Researcher: The target is a bacterial transcriptional regulator of the TetR family: MNPPADSRSTLLACALHLFARHGYDAVGVQQIVAAAGLTKPSLYHHFGSKLGLLETLLDDRLAPFHARLASAADVHADLCGNLGATLAAIARTSFEVVAAEPDVYRLYLSLWFAPPESEAYRAALPWHERHFAAIEAVFLAAAEHHGNMAGRHRAYAATFLGTFNTYASFGLNGVATLDEALLDRAIHQFMHGIFS

The starting nanobody, numbered sequentially along its chain, is: QVQLQESGGGLVQAGGSLRLSCAASGRTGIILIMGWFRQAPGKEREFVAAIISPSNFTNYADSVKGRFTISRDNAKNTVYLQMNSLKPEDTAVYYCAAVLKASSSGGYDYWGQGTQVTVSS

Backbone model:
């Protein structure tokens, strides 16, 4: 009796769904293997532990997202007139993941708010730090050409990330449709502020 | 305690279709996963399909993928297995099984009595 095509991929898919919808700490190895139709030894063979499974899952699903994020930041680095376009490209990257892979983005956001003592929070923390750093670098570069932005790059990055992850959560929860019109309005509002 | 009761088994010609039902009763609000298994004579019980509550995420054994569909009626605590394009090798006793949200055991916690499916050539 040969194993089915790629037991590793089946376990990762079941785990993603269970973690995203039921919470990392509430989901045991036995539930993952039951959903996959596999065994605990099979899971431990591929991943070593539940945490190893989560780390593999985050690597597999977040590395492509962060590569696209970095590309969006680099390609649109002409900051003399294109900061808005660069920020739109970055936000669009997140919205595209929400549309194509909602469980991935749901898990990603949820782990930032997980209990600080949770191993899942600590596993996800470097990914969130990387996301913030990519946005921060855009604002730091913009400050070289716009003196009014000097010294404020971290605050702008925090406000940008917070705003656009809130929109992402609206998309995940069916509160808003994350289309180009919403993106354009959100970027415009961010770039010009309310009451300037 | 949870009770599981399968129904819908029977005799069917190769290429035909059959729908199995699994009704859950008792303390059912804590069921996380419902699965279907089958056991042919002289063989080990094998996984067929699973569905996760409440999202309806599904997983299938390779041997039935594309032919069988697992689904759930949330209101009735009932899971279905629609079996299409049946083959003689699908002949088996089909068992419904459940995993609870709070289970610490290894594997499925509750099992039905089984229903016979026979596919004639």
């Amino acid at each position: 009796m040969n194993p089915p095509a790629d037991s590793r991929s089946t376990l990762l898919a079941c785990a993603l769904h269970l973690f995203a919808r039921h919470g990392y700490d509430a989901v045991g190895v036995q539930q993952i293997v039951a959903a996959a139709g596999l065994t605990k030894p099979s899971l431990y063979h591929h991943f070593g532990s539940k945490l190893g499974l989560l780390e593999t899952l985050l690597d597999d699903r977040l590395a492509p997202f962060h590569a696209r994020l970095a590309s969006a930041a680099d390609v649109h680095a002409d900051l003399c007139g294109n900061l808005g376009a660069t920020l739109a490209a970055i936000a669009r990257t997140s919205f595209e993941v929400v549309a194509a892979e909602p469980d991935v983005y749901r898990l990603y956001l949820s782990l930032w708010f997980a209990p600080p003592e949770s191993e899942a929070y600590r596993a996800a923390l470097p990914w969130h730090e990387r996301h913030f750093a990519a946005i921060e670098a855009v604002f730091l570069a913009a400050a070289e050409h716009h003196g009014n932005m000097a010294g404020r790059h971290r605050a702008y990055a925090a406000t940008f990330l917070g705003t656009f992850n809130t929109y992402a959560s609206f998309g995940l929860n069916g509160v808003a449709t994350l289309d180009e019109a919403l993106l354009d309005r959100a970027i415009h509002q961010f770039m010009h502020g309310i009451f300037s | 305690q949870v009770q599981l009761q399968e129904s819908g088994g029977g005799l069917v010609q190769a290429g035909g279709s059959l729908r199995l039902s699994c009704a859950a009763s008792g303390r059912t609000g804590i069921i996380l996963i419902m699965g279907w298994f089958r056991q042919a004579p002289g063989k080990e019980r094998e996984f067929v399909a699973a569905i996760i509550s409440p999202s309806n995420f599904t997983n299938y054994a390779d041997s039935v993928k594309g032919r069988f569909t697992i689904s759930r009626d949330n209101a009735k605590n009932t899971v279905y297995l629609q079996m299409n394009s049946l083959k003689p090798e699908d002949t088996a006793v089909y068992y419904c099984a459940a995993v609870l949200k709070a289970s610490s055991s290894g594997g499925y916690d509750y099992w039905g009595q089984g229903t016979q499916v026979t596919v004639s050539s």

Modeller: Every structure and binding effect discussed here is a computed prediction, not a measurement.

Researcher: What does F57T do? The binder's F57, in CDR2, rests against target residues A13, C14 and H17.

Modeller: By the model, this variant is far less likely to bind, and it has no reliable pose. Threonine is probably too small and polar to cover the helical surface beneath the phenyl ring.

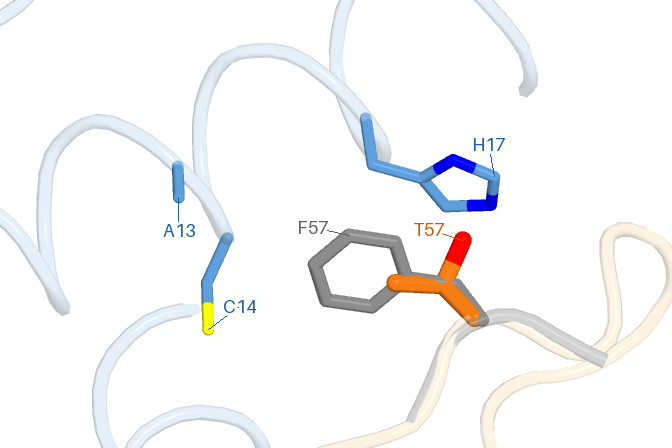
F57T laid onto the parent's pose near target A13, C14 and H17, with the old side chain gray, the new one orange and target residues blue. Each close-up shows one of several predicted models, with close polar atoms joined by dashes; some don't hold up in repeat predictions, and the text doesn't count them.

Researcher: And I52F? That CDR2 isoleucine contacts the target's H17, L18 and A35.

Modeller: It ranks about level with the parent, which stays. F52 touches the same residues, and binder G106 gains a backbone hydrogen bond to target Q31. However, binder I33, A50 and S53 each lose a contact, suggesting that the ring fits at its neighbors' expense.

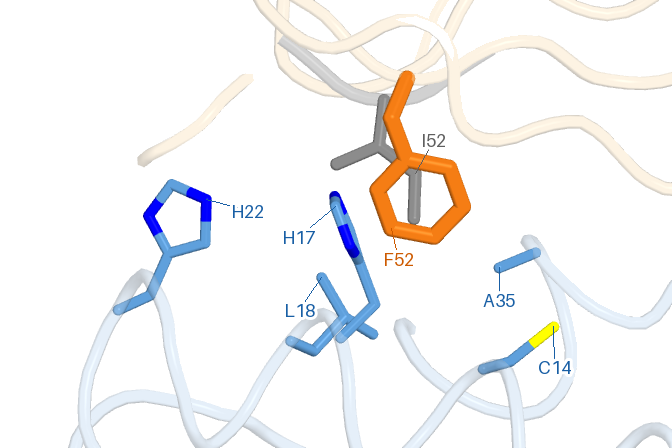
I52F with target C14, H17, L18, H22 and A35.

Researcher: What about F57I, L100K and S104K together? Besides F57's packing, CDR3's L100 makes a backbone hydrogen bond to target Q31, while S104 grazes target Q30.

Modeller: The variant ranks far worse, with no dependable placement on the target. Losing the ring at 57 is a plausible cause, but the two lysines could also contribute.

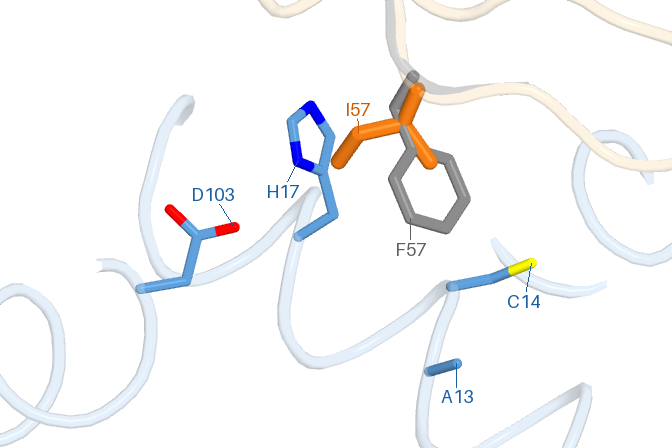
F57I laid onto the parent's pose, with target A13, C14, H17 and D103.

Researcher: How does I33P, S53F and F57L fare? CDR1's I33 lies against target Q31 and A35, and the backbone of CDR2's S53 hydrogen-bonds to target H22.

Modeller: Predicted binding is much less likely, and the pose is uncertain. Proline restricts the backbone, phenylalanine adds bulk and leucine lacks a flat ring, so any of the three might be responsible.

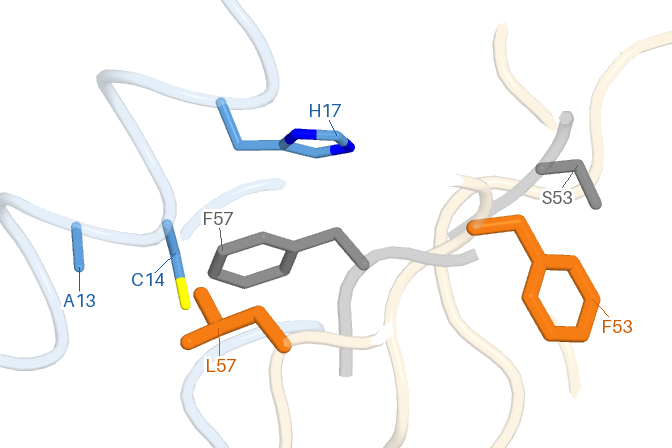
F57L and S53F with target A13, C14 and H17.

Researcher: Take P54R, then. This CDR2 proline only brushes the target's H22.

Modeller: That ranks far below the parent, and the model cannot place it with confidence. So faint a contact doesn't explain the loss. Proline may hold the loop in a shape that presents the neighboring side chains.

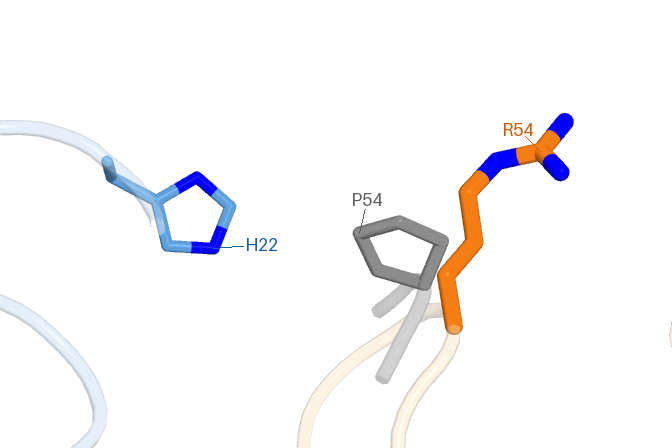
P54R beside target H22.

Researcher: Suppose P54L and F57V come with S103T. In CDR3, S103 has a backbone hydrogen bond to target Q30.

Modeller: This variant is much less likely to bind, by the model, and lacks a trustworthy pose. It alters two CDR2 positions already sensitive to single replacements, so it says little about threonine at 103.

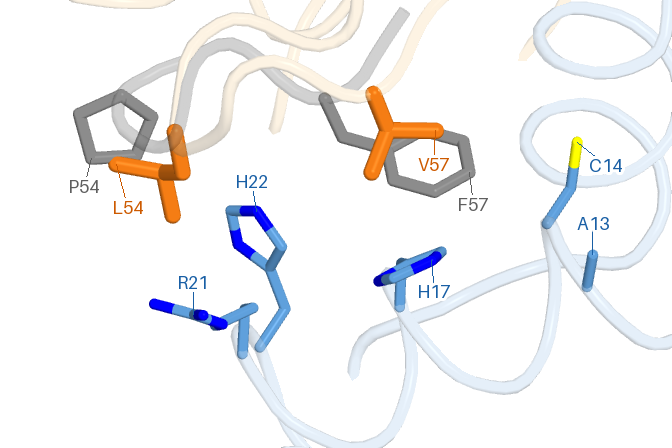
F57V and P54L with target A13, C14, H17, R21 and H22.

Researcher: What happens with A102Q, where the CDR3 alanine hardly reaches target Q31?

Modeller: The ranking is essentially unchanged, so the parent is kept. Q102 finds no lasting partner, and backbone hydrogen bonds from binder S53 to target H22 and binder S103 to target Q30 disappear. The longer side chain seems to offer the target nothing.

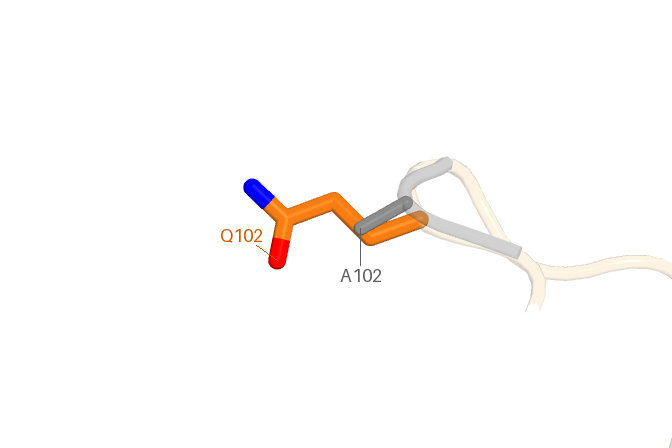
A102Q, with no target residue close enough to draw.

Researcher: And F57D, replacing the ring that covers target A13, C14 and H17?

Modeller: It ranks far worse, with no credible pose. A short, charged side chain probably leaves that largely nonpolar patch exposed, and burying it would mean stripping away its water.

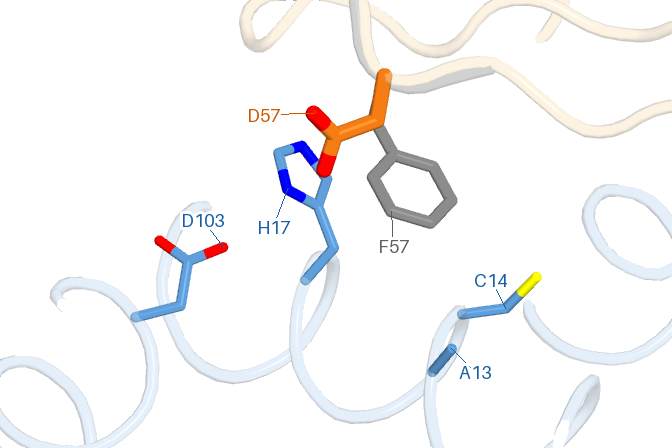
F57D laid onto the parent's pose, with target A13, C14, H17 and D103.

Researcher: What of S55D, F57W and G106D? CDR2's S55 hydrogen-bonds to target H17, beside F57, and CDR3's G106 skims target Q30 and K40.

Modeller: The model finds this variant far more likely to bind, and it becomes the parent. D55 keeps the H17 bond and adds a salt bridge to target R21, W57 covers the same patch as phenylalanine, and D106 forms a salt bridge with target K40. Binder S103, S105 and G107 gain hydrogen bonds to target Q30, though binder L32 and I52 lose some packing. Complementary charges and a broader ring could both help, but no replacement can be credited individually.

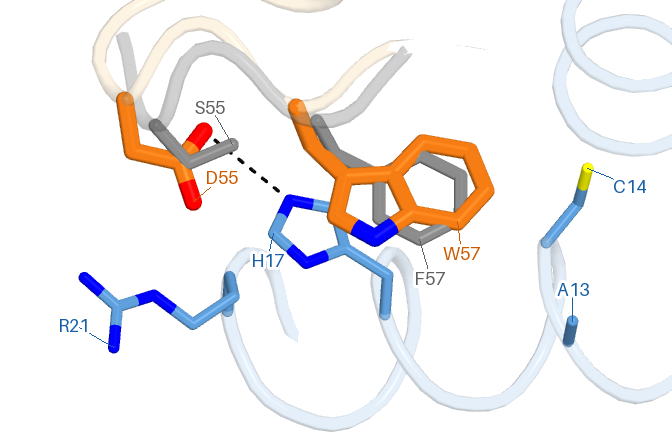
F57W and S55D with target A13, C14, H17 and R21.

Researcher: On that parent, what does N59Y do? CDR2's N59 hydrogen-bonds to the backbone of target A35 and A36.

Modeller: The ranking falls steeply, and no clear pose emerges. Tyrosine is presumably too bulky to reproduce the bonds of asparagine's compact amide.

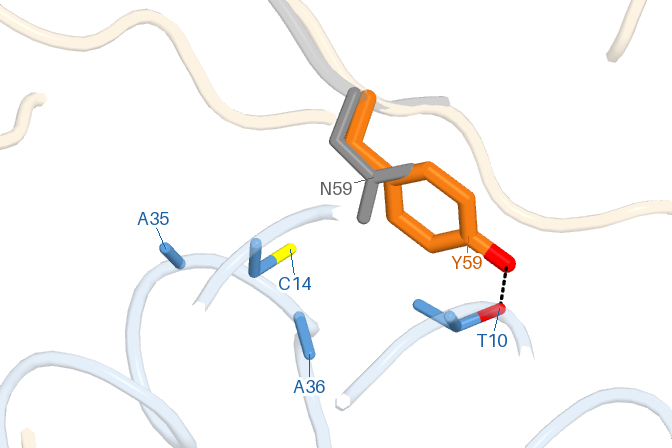
N59Y with target T10, C14, A35 and A36.

Researcher: Consider I52D, W57H and N59A. Here I52 contacts target L18 and A35, W57 covers A13, C14 and H17, and N59 has those backbone bonds.

Modeller: Binding is far less likely, by the model, with the placement unresolved. The variant puts charge against nonpolar residues, shrinks the ring and removes the amide, and their effects can't be separated.

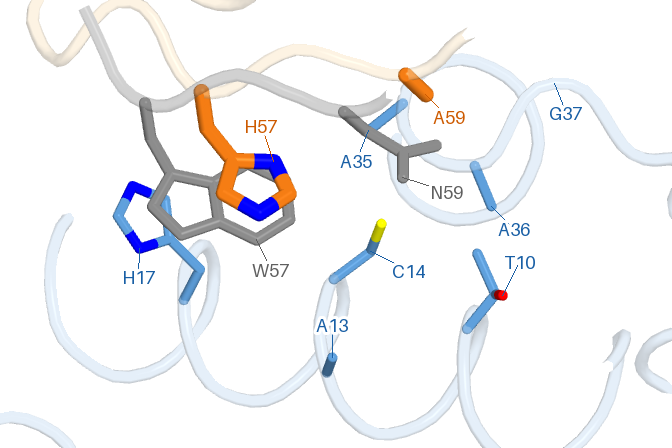
N59A and W57H with target T10, A13, C14, H17, A35, A36 and G37.

Researcher: What about N59D alone, again changing the residue bonded to target A35 and A36?

Modeller: It ranks much worse. D59 makes only glancing contact with target T10, C14, A35 and A36, and the hydrogen bonds are gone. Aspartate matches asparagine's size but cannot donate to backbone carbonyls, so this site probably needs a donor as well as a close fit.

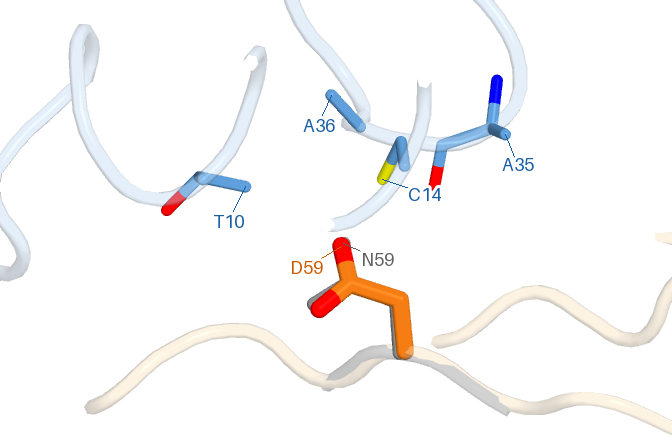
N59D with target T10, C14, A35 and A36.

Researcher: And L100Y? In this parent, L100 is only marginally in contact with target Q31.

Modeller: The two rank about equally, and the replacement isn't kept. Y100 makes a backbone hydrogen bond to Q31 while binder K101 loses its own, and binder D55 settles against target H17. This looks like an exchange of backbone bonds, with little role for the ring.

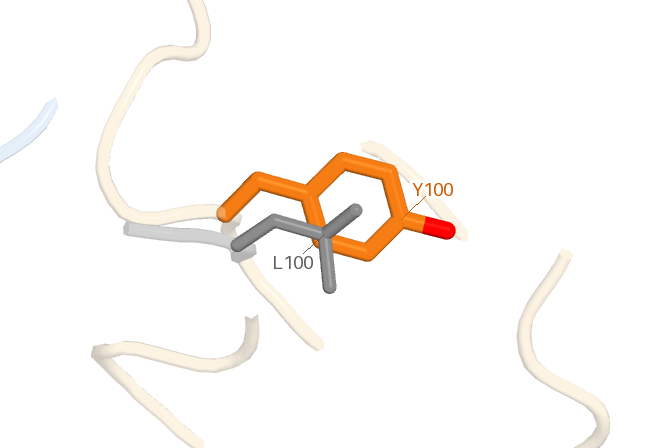
L100Y, with no target residue near enough to show.

Researcher: How about S105G? The backbone of this CDR3 serine hydrogen-bonds to target Q30.

Modeller: The variant ranks better and takes over as parent. G105's backbone bonds to both Q30 and K40 of the target. Binder V99 now packs against target Q30 and Q31, and binder L100 replaces K101 as a backbone partner of Q31. Glycine's flexibility may let the loop lie closer.

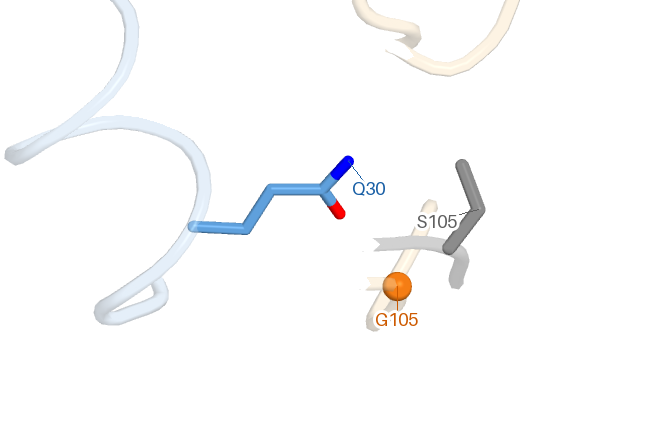
S105G beside target Q30.

Researcher: What do L32F, I52V and S104T do together? CDR1's L32 touches target H22 and Q31, I52 touches H17, L18 and A35, and S104's backbone now bonds to Q30.

Modeller: Predicted binding is about as likely as before, so the parent stands. F32 additionally reaches target L18, V52 contacts L18 and H22, and T104 adds a backbone bond to K40. Binder D55 and D106 gain hydrogen bonds, but W57 loses contact with target A13. The contacts seem to be redistributed without net benefit.

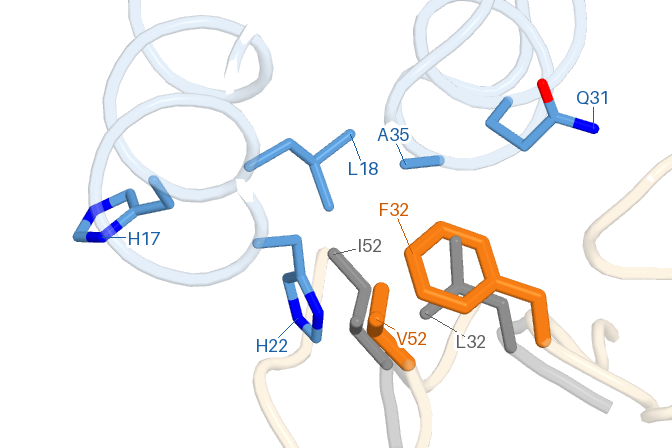
I52V and L32F with target H17, L18, H22, Q31 and A35.

Researcher: Which design is best overall?

Modeller: The one carrying S55D, F57W, S105G and G106D, which ranks far better than the start and has a confidently predicted interface: QVQLQESGGGLVQAGGSLRLSCAASGRTGIILIMGWFRQAPGKEREFVAAIISPDNWTNYADSVKGRFTISRDNAKNTVYLQMNSLKPEDTAVYYCAAVLKASSGDGYDYWGQGTQVTVSS

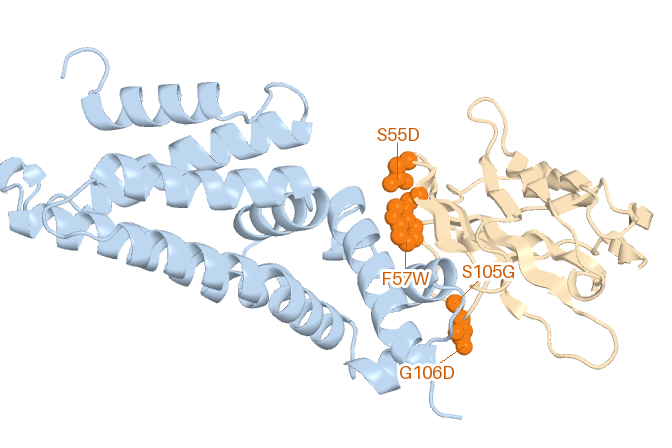
The final complex, target pale blue and binder pale orange, with side chains that differ from the start as orange spheres.

Researcher: So what does this target want from a binder?

Modeller: The predictions favor a large, hydrophobic aromatic at binder position 57, over target A13, C14 and H17, and asparagine at 59 for the backbone of target A35 and A36. They favor keeping proline at 54, with nonpolar side chains at 32, 33 and 52 around target L18, H22, Q31 and A35. Size seems negotiable at 32 and 52.

In CDR3, they favor a backbone that can hydrogen-bond to target Q30, Q31 and K40, helped by glycine at 105. Aspartates at 55 and 106 belong to the best design, but their salt bridges are absent from its final predicted structure, so their individual value is uncertain.

The replacements to avoid are small polar or charged residues at 57, arginine at 54, and bulk or negative charge at 59. Larger side chains at 100 and 102 bring no predicted advantage.